# Design review of a minibinder against a Plenodomus YggU-like protein

The binder covered the N-terminal strand of a YggU-like protein from Plenodomus, along with a neighbouring patch of histidine, arginine and aliphatic side chains. All structures and binding effects described here came from computation, and none was measured in an experiment.

Target sequence: MSFTAKLTPAIRSVRGSWHLHCHVKPGVDSSRNGISAVTEDAVKVCVAAQAKGGEANDAVLHVIRCALKARRDDVTIVRGLQSRVKIVAVSSLELGDIPTNSGVQRVKRSLLSASCTY

Starting binder, 70 residues: ELEISGKDMSEEQARLFIRQNPEMIEKLFEKQGEDPLFIDMEMHYIKNGKPVTRKGELFISREMFEKVLQ

Backbone model:
Amino acid sequence: MSFTAKLTPAIRSVRGSWHLHCHVKPGVDSSRNGISAVTEDAVKVCVAAQAKGGEANDAVLHVIRCALKARRDDVTIVRGLQSRVKIVAVSSLELGDIPTNSGVQRVKRSLLSASCTY
Amino acid sequence: ELEISGKDMSEEQARLFIRQNPEMIEKLFEKQGEDPLFIDMEMHYIKNGKPVTRKGELFISREMFEKVLQ
């Protein structure tokens, strides 16, 4: 019996949705609100909201919805509600039409496009 | 604290993984750079002469990691 382990990828398809492995930095200046980077194992998100009372969670969801042009009900936090490391699920059909590596690259491009507006 | 995603792995198997591989877990904490750790894990074994792989997602805080090692 043996074990292997690795960090979850930043973006992957899970049961008809996209899971984003987000690292959240709360309390930034409002001009820095948004996606700051997408690496192999993290979508890095800065939000002006403080890490209290779910305000950071709502801000993260808003950033992701805007970046992927998703509906409010299509984006949820499925893990890490009390953590700076969160898994965000997105059930947008327009982004999940291609379930292969090209689908991951499309999601990555959408997230990066939102981060490059500065 | 410690959560396992996927029905193929139990909490007992996750605790065994942690106890048998503390240096691997520590390196993953360092690579992620954030607490808690969120990882994909696979368990590989032989059942009835056939190779079996069970997959799971492990969510674990550093605090819980240290408690499991005690």

The binder's second strand paired with the target's first, with backbone hydrogen bonds from binder Asp40, Glu42 and His44 to target Lys6, Thr4 and Ser2. Its first two helices lay over target Phe3, Ala5 and Leu7, while its other strands reached target Arg12 and Arg79. Each design was made from, and compared with, the best binder so far, called the template.

## 1. Asp35→Ser

Asp35→Ser left predicted binding essentially unchanged. With either side chain, this loop position only grazed target Ser83 and Val85, so the carboxylate apparently contributed little. The starting binder remained the template.

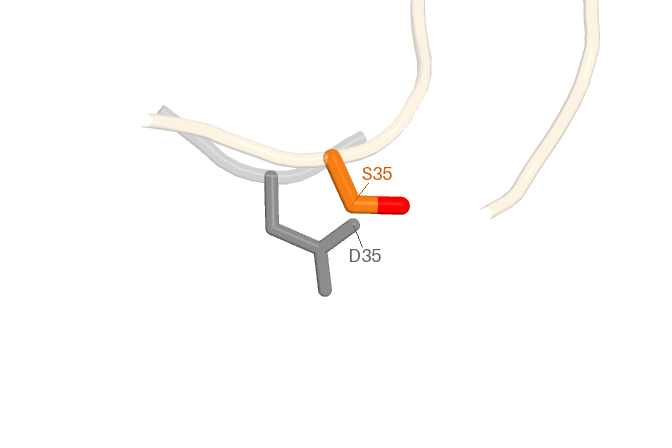
Asp35→Ser, with the old side chain gray and the new one orange; target residues, blue in the close-ups, were too distant to draw here. Each close-up shows one of several predicted models, with close polar atoms joined by dashes; only those that persist from model to model count as bonds in the text.

## 2. Leu28→Phe

Predicted binding improved with Leu28→Phe. From the second helix, both side chains rested against target Ala5, Lys6 and Leu7, and the larger ring probably covered that stretch of strand more fully. Nearby, binder Lys31 gained a salt bridge to target Asp41, and binder Gln32 and Asp35 gained hydrogen bonds to target His23, although binder Glu34 and Pro36 lost some packing. This design became the template.

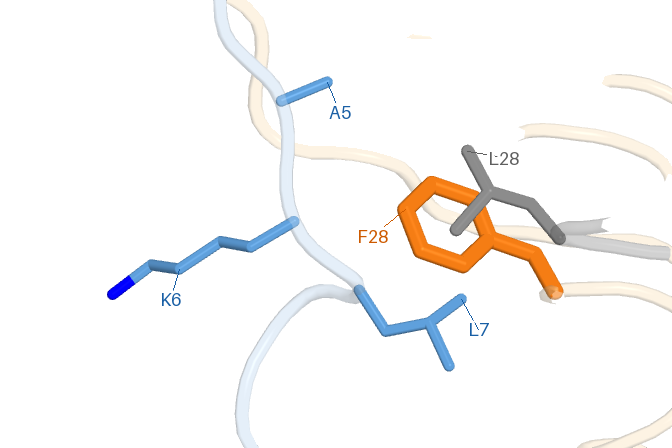
Leu28→Phe beside target Ala5, Lys6 and Leu7.

## 3. Glu57→Asn

Glu57→Asn, in the third strand, improved predicted binding. The glutamate had formed a salt bridge with target Arg12, whereas the asparagine hydrogen-bonded to target Thr8 and Arg79. Binder Asp40 already paired with that same Arg12, so a short, neutral amide may have been more useful here than another acid. Binder Phe59 also came into contact with target Ser83, while binder Ser5 lost its hydrogen bond to target Arg79. The substitution was carried forward alongside Phe28.

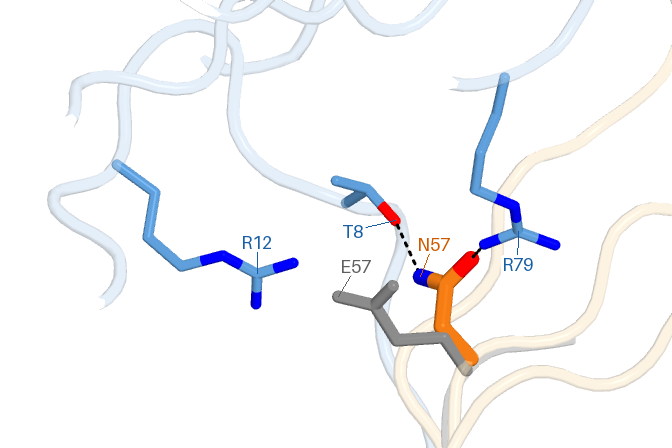
Glu57→Asn with target Thr8, Arg12 and Arg79.

## 4. Met43→Gln

With Met43→Gln, predicted binding stayed about the same. Glutamine is similar in length to methionine, and at this second-strand position it lay against the same target residues, Met1 and Phe3. The site seemed to tolerate a polar tip, but the substitution was not kept.

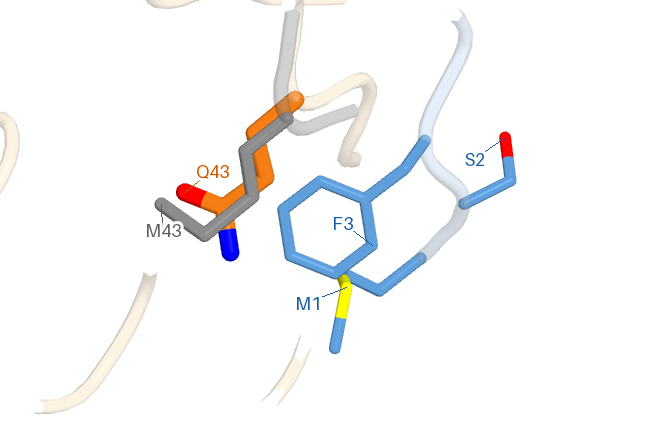
Met43→Gln next to target Met1, Ser2 and Phe3.

## 5. Gln20→Glu

Gln20→Glu made no appreciable difference to predicted binding. This first-helix residue had only marginal contact with target Phe3 before and after, and the added charge found no partner on the target. The template stayed as it was.

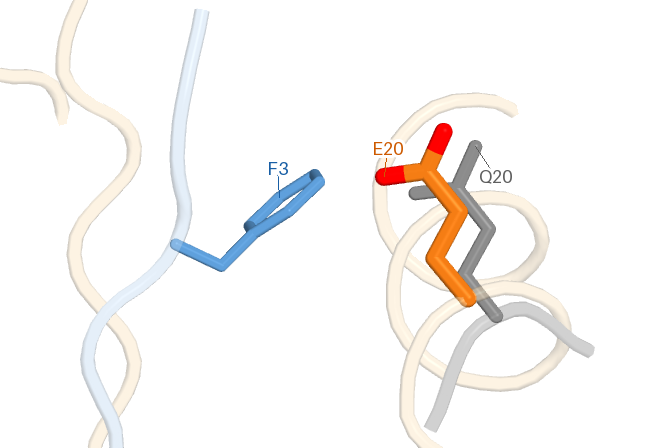
Gln20→Glu near target Phe3.

## 6. Glu3→Met and Phe17→Tyr

Together, Glu3→Met and Phe17→Tyr greatly reduced predicted binding. In the first strand, methionine could not replace the glutamate's salt bridge to target Arg79 and hardly engaged that residue. In the first helix, tyrosine kept the phenylalanine's contacts with target Phe3 and Ala5 but brought a hydroxyl to a nonpolar patch. The hydrogen bond from binder Gln32 to target His23 also disappeared. Either substitution could have been responsible, and both were dropped.

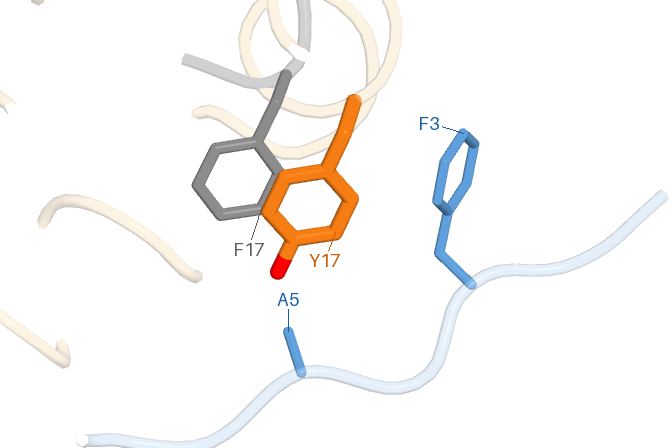
Phe17→Tyr with target Phe3 and Ala5.

## 7. Asp40→His

Predicted binding was sharply reduced by Asp40→His. Within the paired strand, the aspartate had fitted against target Lys6 and Thr8, hydrogen-bonded to that threonine and formed a salt bridge with target Arg12. Histidine retained only the backbone pairing with target Lys6. A bulkier, mostly neutral ring was presumably a poor match for a site offering a hydroxyl and a positive charge. The template kept Asp40.

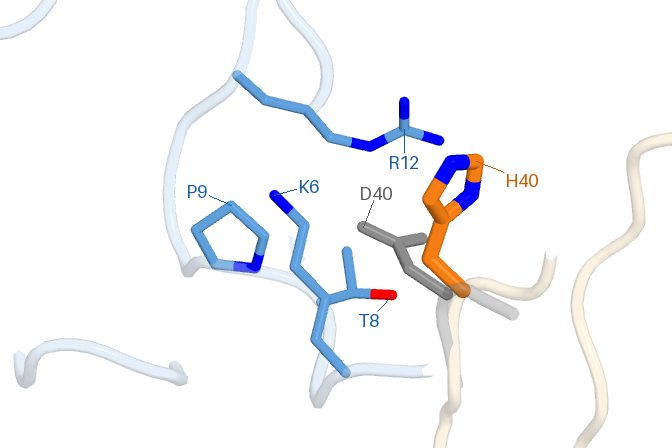
Asp40→His among target Lys6, Thr8, Pro9 and Arg12.

## 8. Glu3→Leu and Gln32→Pro

The design combining Glu3→Leu and Gln32→Pro showed much reduced predicted binding. Leucine gave up the salt bridge to target Arg79. Binder Gln32 had lain against target Leu7 and His23 and hydrogen-bonded to the histidine, but proline made no lasting contact. Lacking a backbone amide hydrogen, it may also have disturbed the second helix. The two effects could not be separated, and neither substitution was retained.

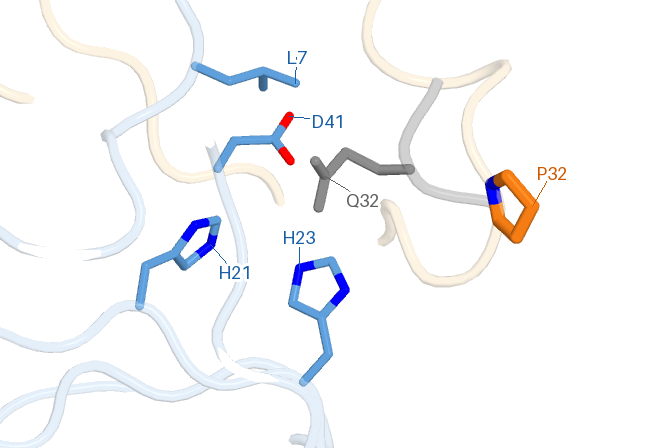
Gln32→Pro with target Leu7, His21, His23 and Asp41.

## 9. Phe28→Leu and Met41→Phe

Pairing the reversion Phe28→Leu with Met41→Phe strongly reduced predicted binding. Binder Leu28 still met target Ala5, Lys6 and Leu7, and the new ring in the second strand touched target Ala5 as well as Phe3. However, binder Gln32 lost the hydrogen bond to target His23 that had appeared in design 2. That earlier result suggested the reversion accounted for some of the loss, but the share due to binder Phe41 remained unknown. The design was set aside.

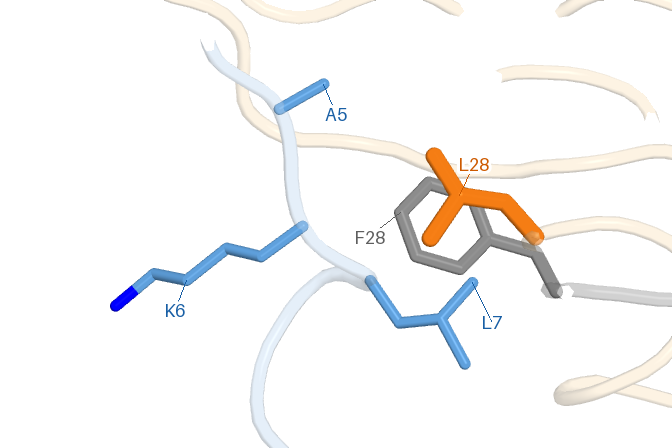
Phe28→Leu beside target Ala5, Lys6 and Leu7.

## 10. Glu42→Val

Glu42→Val reduced predicted binding by a wide margin. The glutamate had paired with target Thr4 through its backbone, and the variant could not be placed reliably on the target. Valine can make the same backbone bond and generally suits strands, so the contacts did not explain this result. Glu42 stayed in the template.

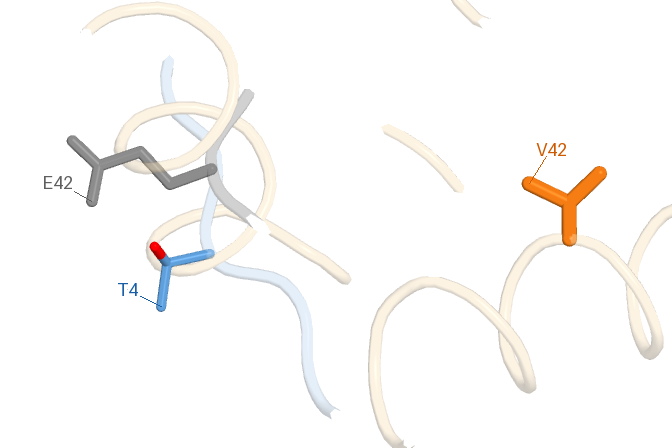
Glu42→Val near target Thr4, with the variant laid onto the template's pose.

## 11. Glu34→Asp

Predicted binding was practically unchanged after Glu34→Asp. The loop glutamate had only brushed target Arg84, and the shorter aspartate had no persistent contact, so there was probably little to lose. The substitution was not adopted.

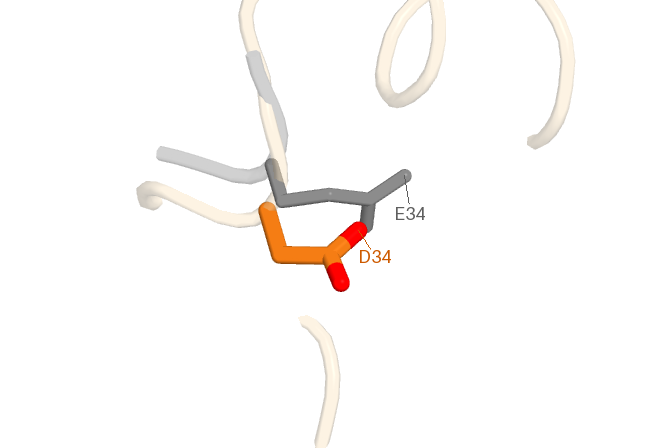
Glu34→Asp, with no target residue near enough to be drawn.

## 12. Phe17→Val and Asp40→Pro

Phe17→Val with Asp40→Pro severely reduced predicted binding, and no dependable bound arrangement emerged. Valine removed the ring that had covered target Phe3 and Ala5. Proline removed both the charge that had met target Arg12 and the amide hydrogen available for strand pairing at target Lys6. Both were plausible causes, and neither was carried forward.

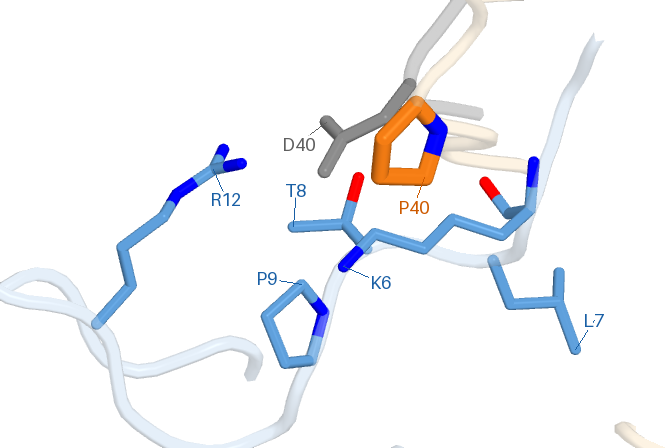
Asp40→Pro overlaid on the template's pose, with target Lys6, Leu7, Thr8, Pro9 and Arg12.

## 13. Asp40→Thr

Asp40→Thr left predicted binding greatly reduced. Threonine preserved the backbone pairing with target Lys6 and still hydrogen-bonded to target Thr8, but it lost the aspartate's packing and the salt bridge to target Arg12. Taken with design 7, this pointed to the negative charge as an important feature. Both designs also lost the hydrogen bond from binder Gln32 to target His23, so some of the cost may have been indirect. The template was retained.

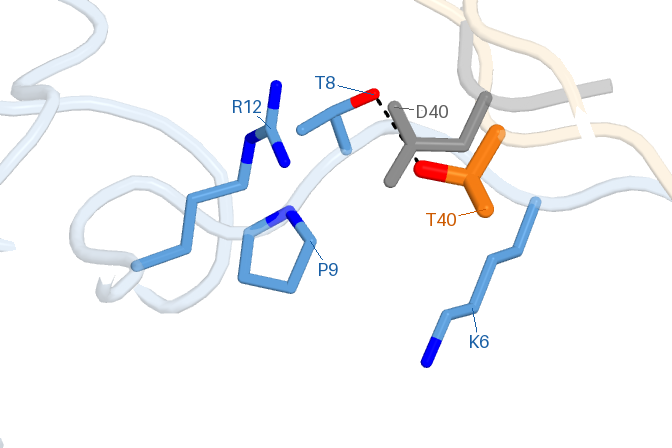
Asp40→Thr among target Lys6, Thr8, Pro9 and Arg12.

## 14. Gln13→Trp

After Gln13→Trp, predicted binding was much as before. Despite its large ring, tryptophan only skimmed target Phe3 from the first helix, as glutamine had. The position seemed too peripheral for bulk to help, and the template kept Gln13.

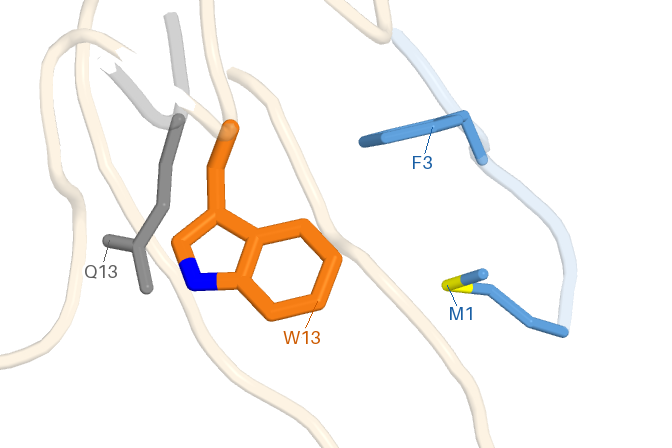
Gln13→Trp near target Met1 and Phe3.

## 15. Pro36→Ala and Met64→Arg

Pro36→Ala and Met64→Arg together improved predicted binding. Binder residue 36, at the start of the second strand, stayed in only faint contact with target Ser83 and Val85, and residue 64, in the third helix, had no stable target contact in either form. Elsewhere, binder Glu34 settled against target His23 and Val85, binder Asp35 left that valine, and binder Asn57 gained a backbone hydrogen bond with target Arg79. The benefit may therefore have been indirect, and it could not be assigned to either substitution. Both entered the template.

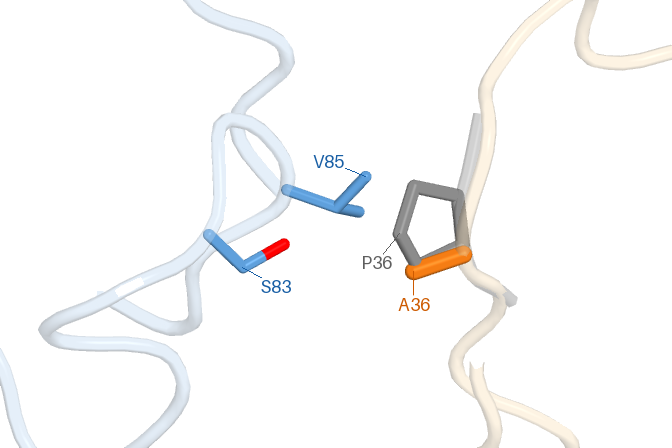
Pro36→Ala beside target Ser83 and Val85.

## 16. Phe59→Val

A large reduction in predicted binding followed Phe59→Val. The third-strand phenylalanine had rested on target Ser83, whereas valine contacted target Leu81. Target Arg79 also lost its packing with binder Phe38 and its backbone hydrogen bond with binder Asn57, suggesting that the ring had helped seat this side of the interface. The substitution was discarded.

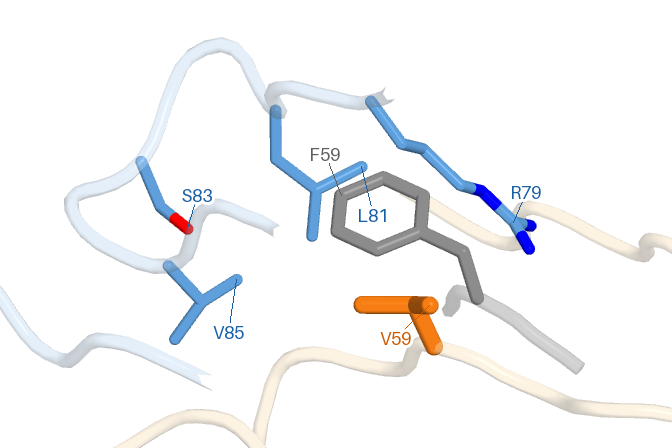
Phe59→Val with target Arg79, Leu81, Ser83 and Val85.

## The final design and what the predictions favored

Design 15 was the best overall, with predicted binding greatly improved over the start and a confidently modelled interface. It carried Leu28→Phe, Pro36→Ala, Glu57→Asn and Met64→Arg.

Final sequence: ELEISGKDMSEEQARLFIRQNPEMIEKFFEKQGEDALFIDMEMHYIKNGKPVTRKGNLFISRERFEKVLQ

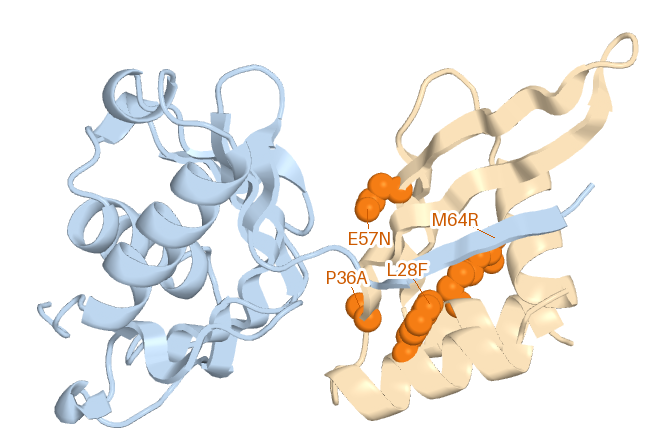
The final complex, with the target pale blue, the binder pale orange and the side chains that differ from the start as orange spheres.

The predictions favored a binder strand paired along the target's N-terminus through binder Phe38, Asp40, Glu42 and His44, with nonpolar cover beside it. Phenylalanine was preferred to leucine at binder position 28, over target Ala5 to Leu7, and to valine at position 59, against target Ser83. Binder Phe17 covered target Phe3 and Ala5, and binder Phe38 occupied the patch around target His21, Val85 and Ile87, though neither ring was tested alone.

Among the binder's polar residues, the predictions favored aspartate at 40, facing target Arg12, and a neutral amide at 57, between target Thr8 and Arg79. An acid at 3 for target Arg79 and glutamine at 32 for target His23 also looked worth keeping, as did Ala36 with Arg64, although that evidence came only from paired substitutions.

The changes to avoid, by these predictions, were removing the charge at binder position 40, placing valine at 42 or 59 and, less certainly, introducing proline at 32 or 40. The substitutions tried at binder positions 13, 20, 34, 35 and 43 were tolerated but brought no clear predicted gain.